# A nanobody on single-stranded DNA-binding protein

The starting design was a nanobody (VHH) that sat across several strands of its target, single-stranded DNA-binding protein. Binding here was forecast by computer modelling, so every structure and outcome is computed and none was measured.

Target sequence: MAKGFSQAVVMGNLVRDPETKQTNSGHSVTGFTLAVNGRNDDVAYIDCTAWNKGGETIAQYLHKGDPLLVSGRLNQSRWQDKDGNNRSRIDVVVDEFAFIGGKNNSDGSSTQTAPQANYDEPAPVSSINIADIPF

Starting nanobody: QVQLQESGGGLVEAGGSLRLSCLGSGLVSSIQVNGWFRQAPGKEREFVASIMKSDGSTNYADSVKGRFTISRDNAKNTVYLQMSSLKPEDTAVYYCAGQANIDHVVWGQGTQVTVSS

Folding the sequences together gives this model.
């Protein structure tokens, strides 16, 4: 039986604020959805899951509308929700991400409260190479 | 669609050892974190141990560090909890769990571990 492979690179805008849940296991999980505009006004909505520090960083710095680039692997899950309905989801499990543009600067014309709060923080590309891709 | 089933529970004397198994069926490859939890009568369910699929890293509750070891055998779709130096305080129903994403967590039905003094 041959082992399959998947890889996704997705760039888009957050459709809503990311949600992070802390678990009792010492891990956190962050869920979010990217709107990816295509040709002819098509839009794809790509669900993403980021674990632990990577997800927390995304949730800390990004909000609805903000751009984000992620790369990772595709994962499919199927479950029953609390109402007994069958659910299925394909998502990108984030391995790496990069902030796009200067989000802290996007509407900062009115805020000088960040005394270069990001002057020592280059775009978070420096922050996360989450793991080897399992194959 | 993922189902988890614990086994290996039973009665053991204090100081003894026991290995719990958690067999997964269905789309088990979707699970990114596996864990063990336990619940003693009249108490809330508490975390015991976890293992990340991506890098194999583990976490343990302070009460079990050095005595319990979580491991995973991908070929058998099985997660193990090796328990040693058992104490009466470890008596509980042990549950295995798996989480695929923020919305999907699966629990097993539990296996009883009883440690006699």
């Amino acid at each position: 039986m041959a082992k399959g492979f998947s890889q996704a690179v997705v760039m888009g805008n957050l459709v809503r604020d990311p949600e992070t849940k802390q678990t009792n296991s010492g891990h956190s999980v962050t869920g979010f959805t990217l709107a990816v505009n295509g040709r002819n006004d098509d839009v794809a909505y790509i669900d993403c899951t980021a674990w632990n520090k990577g997800g927390e960083t995304i949730a800390q710095y990004l909000h609805k509308g903000d751009p984000l680039l992620v790369s990772g692997r595709l994962n499919q899950s199927r479950w029953q929700d609390k109402d007994g309905n069958n659910r299925s989801r394909i998502d990108v499990v984030v391995d790496e991400f990069a902030f796009i543009g200067g989000k802290n600067n996007s509407d900062g014309s009115s805020t000088q409260t960040a005394p270069q709060a990001n002057y020592d923080e280059p775009a978070p590309v420096s922050s996360i190479n989450i793991a080897d891709i399992p194959f | 669609q993922v189902q988890l089933q614990e086994s290996g529970g039973g009665l053991v004397e204090a100081g003894g050892s026991l290995r719990l198994s958690c067999l997964g069926s269905g789309l088990v490859s979707s699970i990114q974190v596996n864990g063990w939890f336990r619940q003693a009568p009249g108490k809330e369910r508490e975390f015991v141990a976890s293992i990340m699929k991506s890098d194999g890293s583990t976490n343990y509750a302070d009460s079990v560090k050095g005595r319990f070891t979580i491991s995973r055998d991908n070929a058998k779709n099985t997660v193990y909890l090796q328990m040693s130096s058992l104490k009466p305080e470890d008596t509980a129903v042990y549950y295995c769990a798996g989480q695929a994403n923020i919305d999907h967590v699966v629990w097993g039905q539990g296996t009883q571990v009883t440690v006699s003094s």

Numbering runs sequentially along each chain rather than by an antibody scheme. Target residues are marked as such, and all others belong to the nanobody.

CDR1 lay beside the target strand that runs from Asn75 to Gln80. Gln32, Val33, Met52 and Gln99 gathered around target Trp51, while Phe47, Ser50 and Asn59 met the target's Asn24 to His27 segment. In CDR3, Ile102 covered a patch around target Val29, and Asp103 formed a salt bridge with target Arg89. Each candidate was built on the current lead, initially this design, and compared with it.

## CDR2, CDR3 and the surface around target His27

The first candidate was Val33Met + Ser54Lys + Ile102Ala. Val33 had rested on target His27 and Trp51, Ser54 had no lasting contact, and Ile102 lay against target Glu19, Lys21, Val29 and Gly31. Predicted affinity was lower, so the starting design stayed. Met33 kept the same partners, and Lys54 gained a salt bridge with target Asp95. Ala102 made a backbone hydrogen bond to target Lys21 but packed only against target Val29. Its small methyl group probably left too much of the patch uncovered.

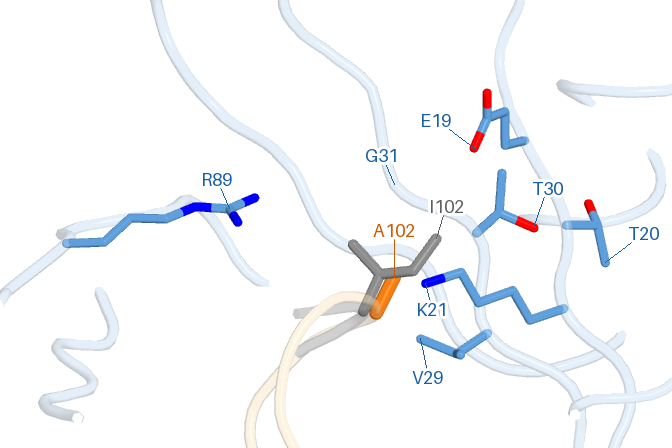
Ile102Ala near target Glu19, Lys21, Val29 and Gly31, with the old side chain gray, the new one orange and target residues blue. These views use one predicted model apiece and draw its polar contacts as dashes; some don't hold up in repeat predictions, and the text doesn't count them.

Ser50Tyr + Ser54Lys + His104Lys came next. Ser50 had hydrogen-bonded to target His27 and the backbone of target Ser25, Ser54 was free, and His104 touched target Ser77 and Trp79. This candidate scored below the current lead. Tyr50 traded both hydrogen bonds for packing, and Lys104 kept only target Trp79. Lys54 again reached target Asp95 and Gln99 bonded to target His27, but these gains apparently did not cover the losses.

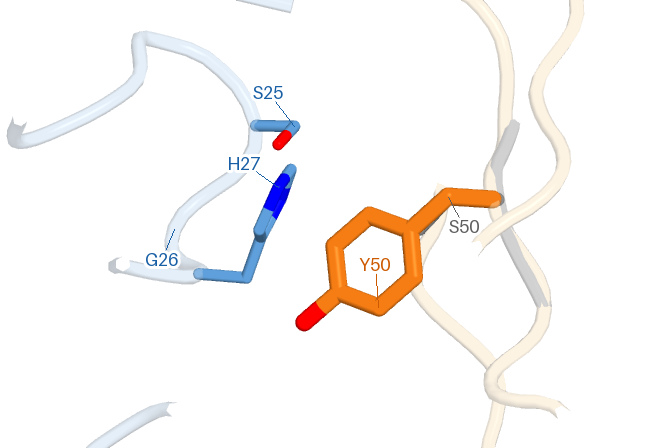
Ser50Tyr beside target Ser25, Gly26 and His27, with the old binder laid onto the new pose.

Ser50Gln + Gln99Met changed the same hydrogen-bonding serine along with a glutamine that leaned on target Trp51. The predicted effect was strongly negative. No reliable binding arrangement emerged, so there were no contacts to interpret. Glutamine may have been too long for the serine's place, though Met99 could equally have been responsible.

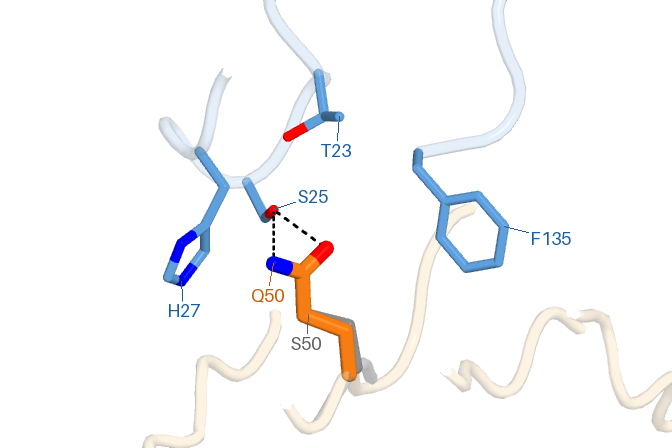
Ser50Gln with target Thr23, Ser25, His27 and Phe135.

## CDR1 along the target strand

In Ser30Gly + Ser54Asp, the first edit removed a side chain that touched target Ser77, at a residue whose backbone bonded to target Asn75. The second put a negative charge at the unengaged position 54. The pair was superior by the score and became the current lead.

Gly30 kept its backbone bond, and Asp54 formed a salt bridge with target Arg73. Ser29 gained a backbone-to-backbone hydrogen bond with target Arg78, and framework Gln3 engaged target Gln80, while Gln1 and Leu27 gave up some packing. Glycine's lack of a side chain plausibly let CDR1 settle along the strand, although the two edits shared the credit.

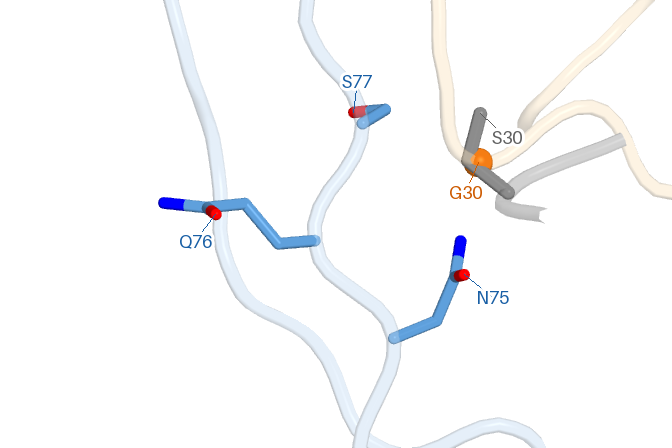
Ser30Gly alongside target Asn75, Gln76 and Ser77.

Leu27Ile + Ser29Gly + Gly30Ser altered three residues that now bonded through their backbones, to target Trp79, Arg78 and Asn75 respectively. Ser29 had a further hydrogen bond to that arginine. The combination was predicted to be damaging. Ser30 kept its bond and regained target Ser77, but Ile27 merely packed against target Arg78, Gly29 only grazed target Asn75, and Gln3 let go of target Gln80. The loop seemed to have slipped out of its backbone pairing.

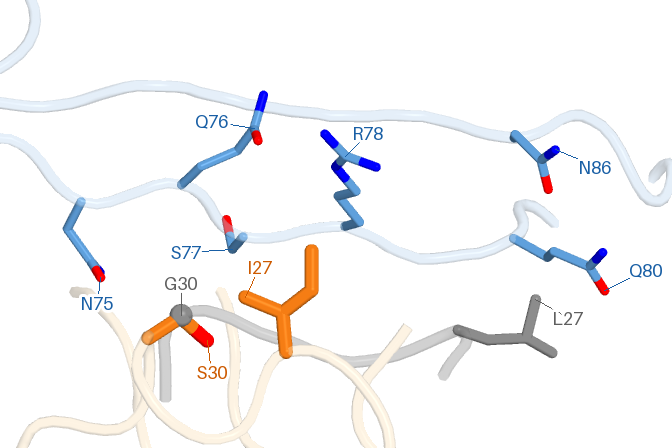
Gly30Ser and Leu27Ile along target Asn75 to Arg78, with target Gln80 and Asn86.

The next candidate, Gly30Ser + Asp54Gly + His104Val, replaced the glycine bonded to target Asn75, the aspartate paired with target Arg73, and a histidine now resting on target Trp79 and Arg89. It was inferior by the score. Gly54 made no lasting contact, and Val104 lay on target Ser77 and Trp79. Ser29 lost its backbone pairing and Gln3 its hold on target Gln80. Both losses had now accompanied Ser30 twice, suggesting that even a small side chain there shifted CDR1.

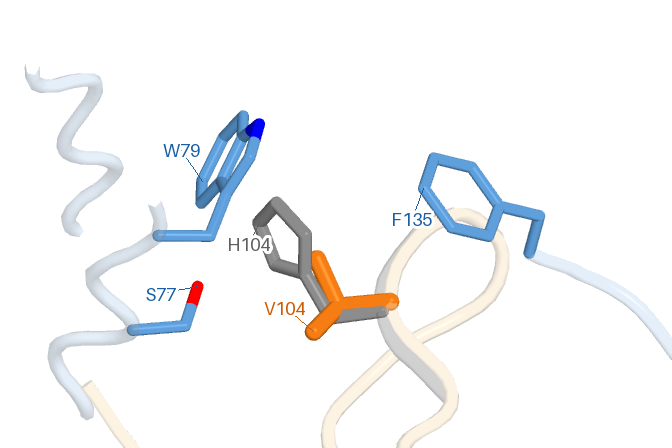
His104Val near target Ser77, Trp79 and Phe135, with the old binder laid onto the new pose.

Leu27Tyr + Val28Tyr + Asn101His introduced three rings. Leu27 had paired with the backbone of target Trp79, Val28 brushed target Arg78, and Asn101 sat on target Thr49. Predicted affinity was much lower. Tyr27 spread over target Gln76 to Arg78, Tyr28 found no steady partner, and His101 added hydrogen bonds to target Ser77 and Arg89. However, the backbone pairing at positions 27 and 29 vanished, and Asp54 and Asp103 lay near the like charges of target Asp95 and Glu19. The new contacts probably came at the expense of the overall fit.

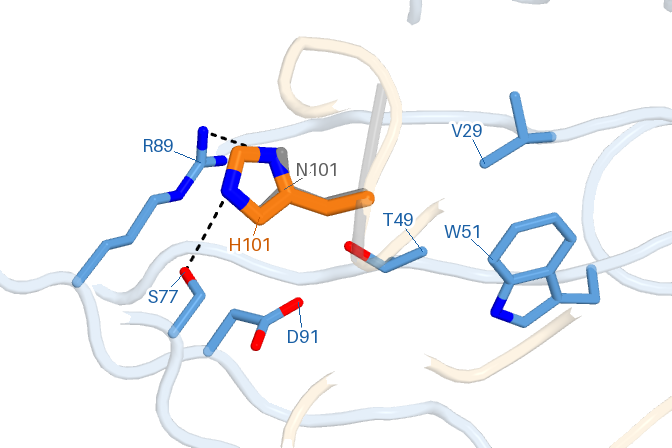
Asn101His among target Thr49, Trp51, Ser77 and Arg89.

Ser29Asp + Gly30Trp + Asp54Tyr changed the residues bonded to target Arg78, Asn75 and Arg73, in that order. It scored far below the current lead. Asp29 formed no salt bridge with target Arg78 and only skimmed target Asn75. Trp30 kept its backbone bond and covered target Gln76 and Ser77, while Tyr54 replaced a charge pair with packing. Gln3 and Gln32 also lost hydrogen bonds, consistent with a bulky indole displacing the loop.

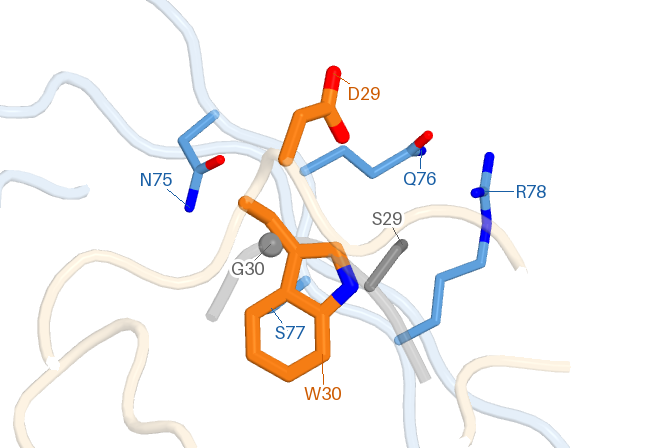
Gly30Trp and Ser29Asp beside target Asn75, Gln76, Ser77 and Arg78.

## CDR1 together with CDR2

Leu27Ile + Gly30Val + Ser50Leu put branched hydrophobic side chains at two backbone contacts, with target Trp79 and Asn75, and in place of the serine bonded to target Ser25 and His27. The predicted effect was negative. The nanobody shifted on the target, and although Val30 held on to target Asn75, Ile27 lost contact and Ser29 lost its backbone pairing. Leu50, having no polar group in its side chain, could only pack against the serine's partners. Both regions may have contributed.

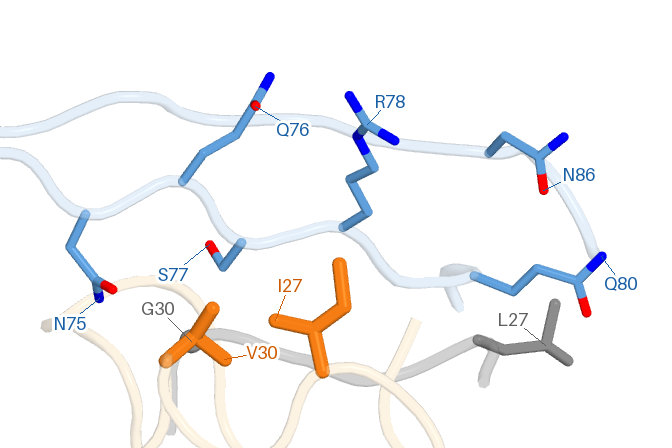
Gly30Val and Leu27Ile with target Asn75 to Arg78, Gln80 and Asn86.

Ser29Met + Gly30Gln + Ser50Asn lengthened the residues facing target Arg78 and Asn75 and gave position 50, between target Ser25 and His27, an amide. The set was predicted to be severely damaging. The modelling found no convincing placement for the nanobody. Crowding in CDR1 would fit the earlier candidates, but the effect of Asn50 could not be separated.

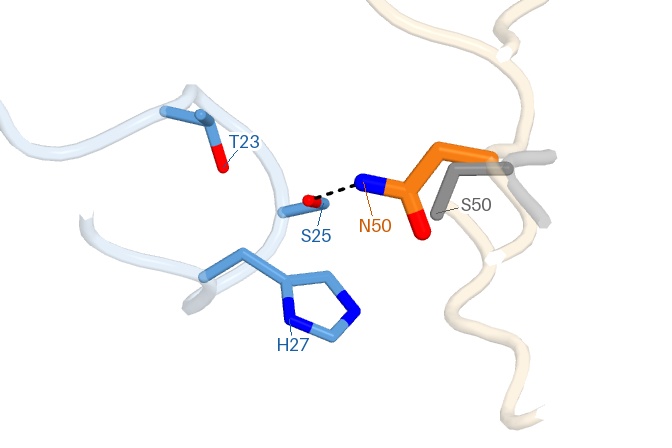
Ser50Asn near target Thr23, Ser25 and His27.

Gly26Leu + Ser50Asp involved a glycine whose backbone bonded to target Arg78 and, once more, the serine bonded to target Ser25 and His27. The edits were predicted to be tolerated, scoring about level with the current lead, which stayed in place. Leu26 preserved the backbone bond, and Asp50 hydrogen-bonded to both of the serine's partners. A short side chain bearing oxygen could apparently do a similar job.

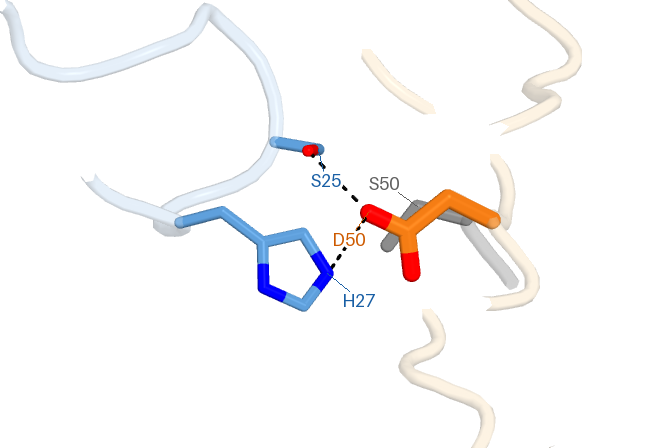
Ser50Asp beside target Ser25 and His27.

Gly26Asn + Ser29Gly + Asp54Ala changed two residues bonded to target Arg78 and removed the carboxylate paired with target Arg73. Predicted affinity was higher, and this candidate became the current lead.

Asn26 and Ala54 made only glancing contact with their respective arginines, so that salt bridge was dispensable here. Gly29 kept the backbone pairing with target Arg78, and Gly30 gained another with target Gln76. Two adjacent glycines may have let the loop follow the strand more closely. Ser29Gly had earlier appeared in a lower-scoring candidate that carried Ser30, so any benefit probably depended on its neighbours.

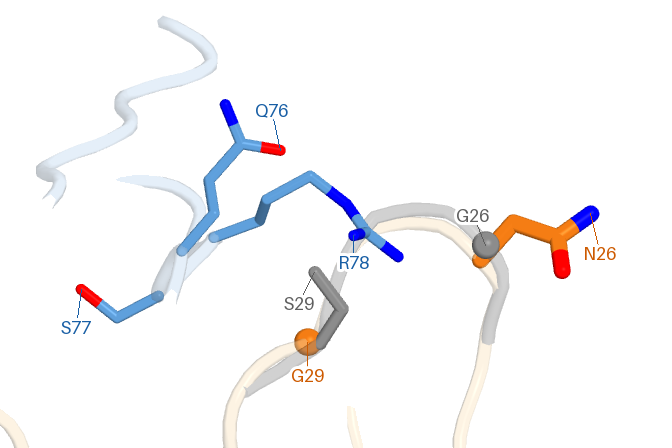
Ser29Gly and Gly26Asn along target Gln76, Ser77 and Arg78.

## The three loops across the target's strands

Gly30Asp + Asn59Tyr + Ile102Thr touched every CDR. Gly30 had bonded to target Asn75 and Gln76, Asn59 lightly met target Ser25 to His27, and Ile102 covered target Glu19, Thr20, Lys21, Val29 and Gly31. The candidate was markedly inferior by the score and yielded no dependable model of the complex. A side chain at position 30 and a smaller, more polar residue at 102 were both plausible causes, and Tyr59 could not be excluded.

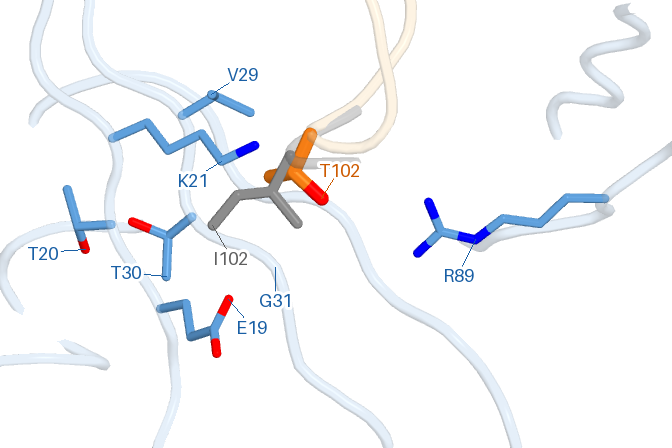
Ile102Thr with target Glu19, Thr20, Lys21, Val29 and Gly31.

Gln99Ile + Ile102His was confined to CDR3, replacing the glutamine on target Trp51 and the isoleucine on the patch around target Val29. Predicted affinity fell sharply. Ile99 kept target Trp51 and added target Phe135, while His102 hydrogen-bonded to target Lys21, Thr49 and Arg89 but no longer covered target Glu19 and Thr20. Asp103 gained a salt bridge with target Lys21, whereas Asn101 left target Thr49 and Gly30 lost its pairing with target Gln76. The added polar contacts were probably a poor exchange for isoleucine's fit.

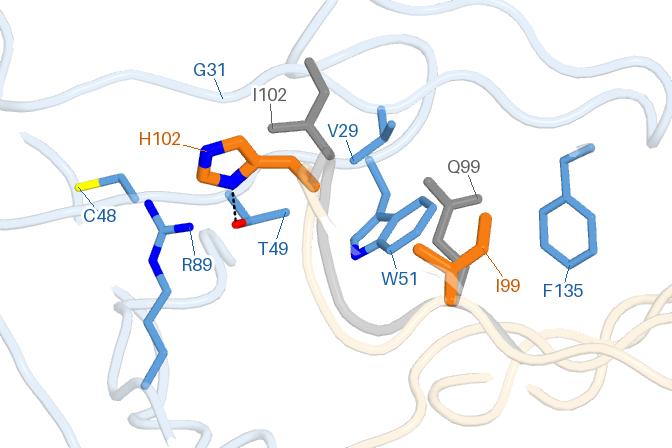
Ile102His and Gln99Ile among target Val29, Gly31, Thr49, Trp51, Arg89 and Phe135.

In Leu27Met + Val28Asp + Met52Phe, the outgoing residues had paired with the backbone of target Trp79, grazed target Arg78, and packed against target His27 and Trp51, respectively. It scored far below the current lead. Phe52 kept the methionine's partners, but neither Met27 nor Asp28 held a steady contact, and Gln1 and Gln3 both released target Gln80. That pattern pointed toward CDR1, without clearing Phe52.

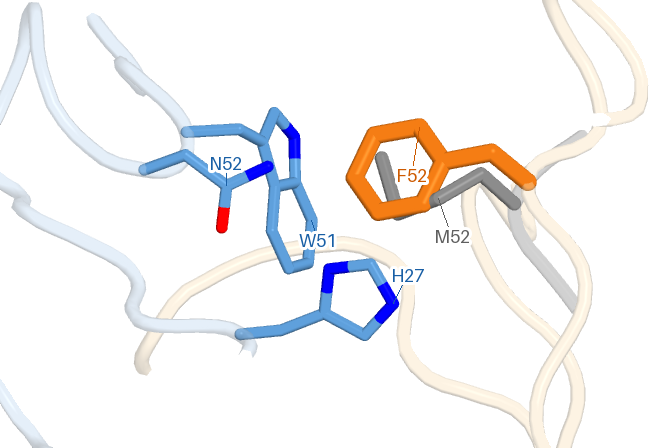
Met52Phe beside target His27, Trp51 and Asn52.

Leu27Gln + Gly29Phe changed the residues paired with the backbones of target Trp79 and Arg78. The predicted effect was negative, leaving the current lead unchanged. Gln27 bonded to target Gln80 instead, and Phe29 kept its pairing while packing against target Gln76 and Arg78. Gly30 lost its bond to target Gln76 and Gln1 its bond to target Gln80. Side-chain contacts again seemed not to make up for lost backbone bonds.

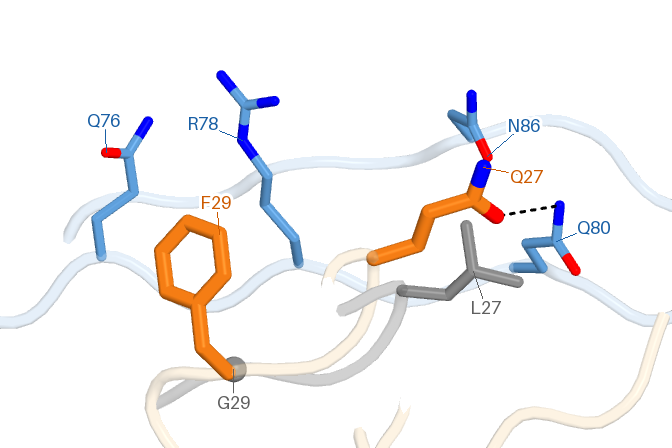
Leu27Gln and Gly29Phe with target Gln76, Arg78, Gln80 and Asn86.

## What this target asks of a binder

The best design overall carried Gly26Asn + Ser29Gly + Ser30Gly + Ser54Ala relative to the start. Its predicted affinity was higher than the starting design's, and its interface was modelled with confidence.

Final nanobody: QVQLQESGGGLVEAGGSLRLSCLGSNLVGGIQVNGWFRQAPGKEREFVASIMKADGSTNYADSVKGRFTISRDNAKNTVYLQMSSLKPEDTAVYYCAGQANIDHVVWGQGTQVTVSS

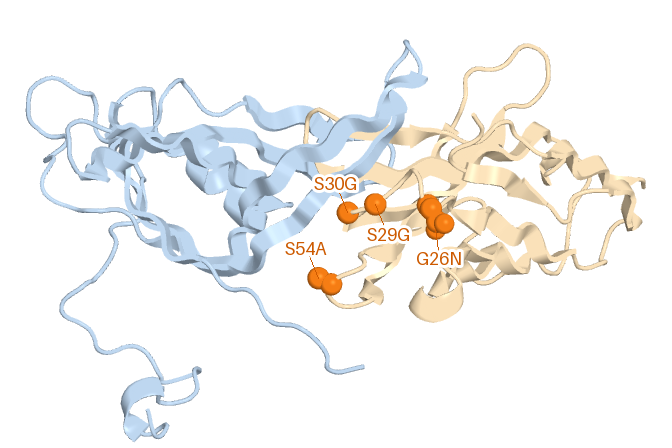
The whole final complex, with the target pale blue, the nanobody pale orange and the side chains that differ from the start as orange spheres.

The predictions favored a CDR1 that lay backbone to backbone along the target strand, with Leu27, Gly29 and Gly30 pairing with target Trp79, Arg78 and Gln76, and Gln1 and Gln3 holding target Gln80. Every candidate that replaced Leu27 or gave position 30 a side chain again scored lower, though always with other edits present.

Elsewhere they favored a short hydrogen-bonding residue at position 50, serine or aspartate, facing target Ser25 and His27. Ile102 supplied hydrophobic bulk over the target's Val29 patch, and candidates with alanine, threonine or histidine there all scored lower. Gln32, Val33, Met52 and Gln99 remained around target Trp51, His104 on target Trp79, and Asp103 paired with target Arg89. Position 54 needed no charge.

The changes to avoid, by these predictions, were bulk at positions 29 and 30, large side chains at position 50, and extra side-chain contacts gained at the cost of CDR1's backbone pairing.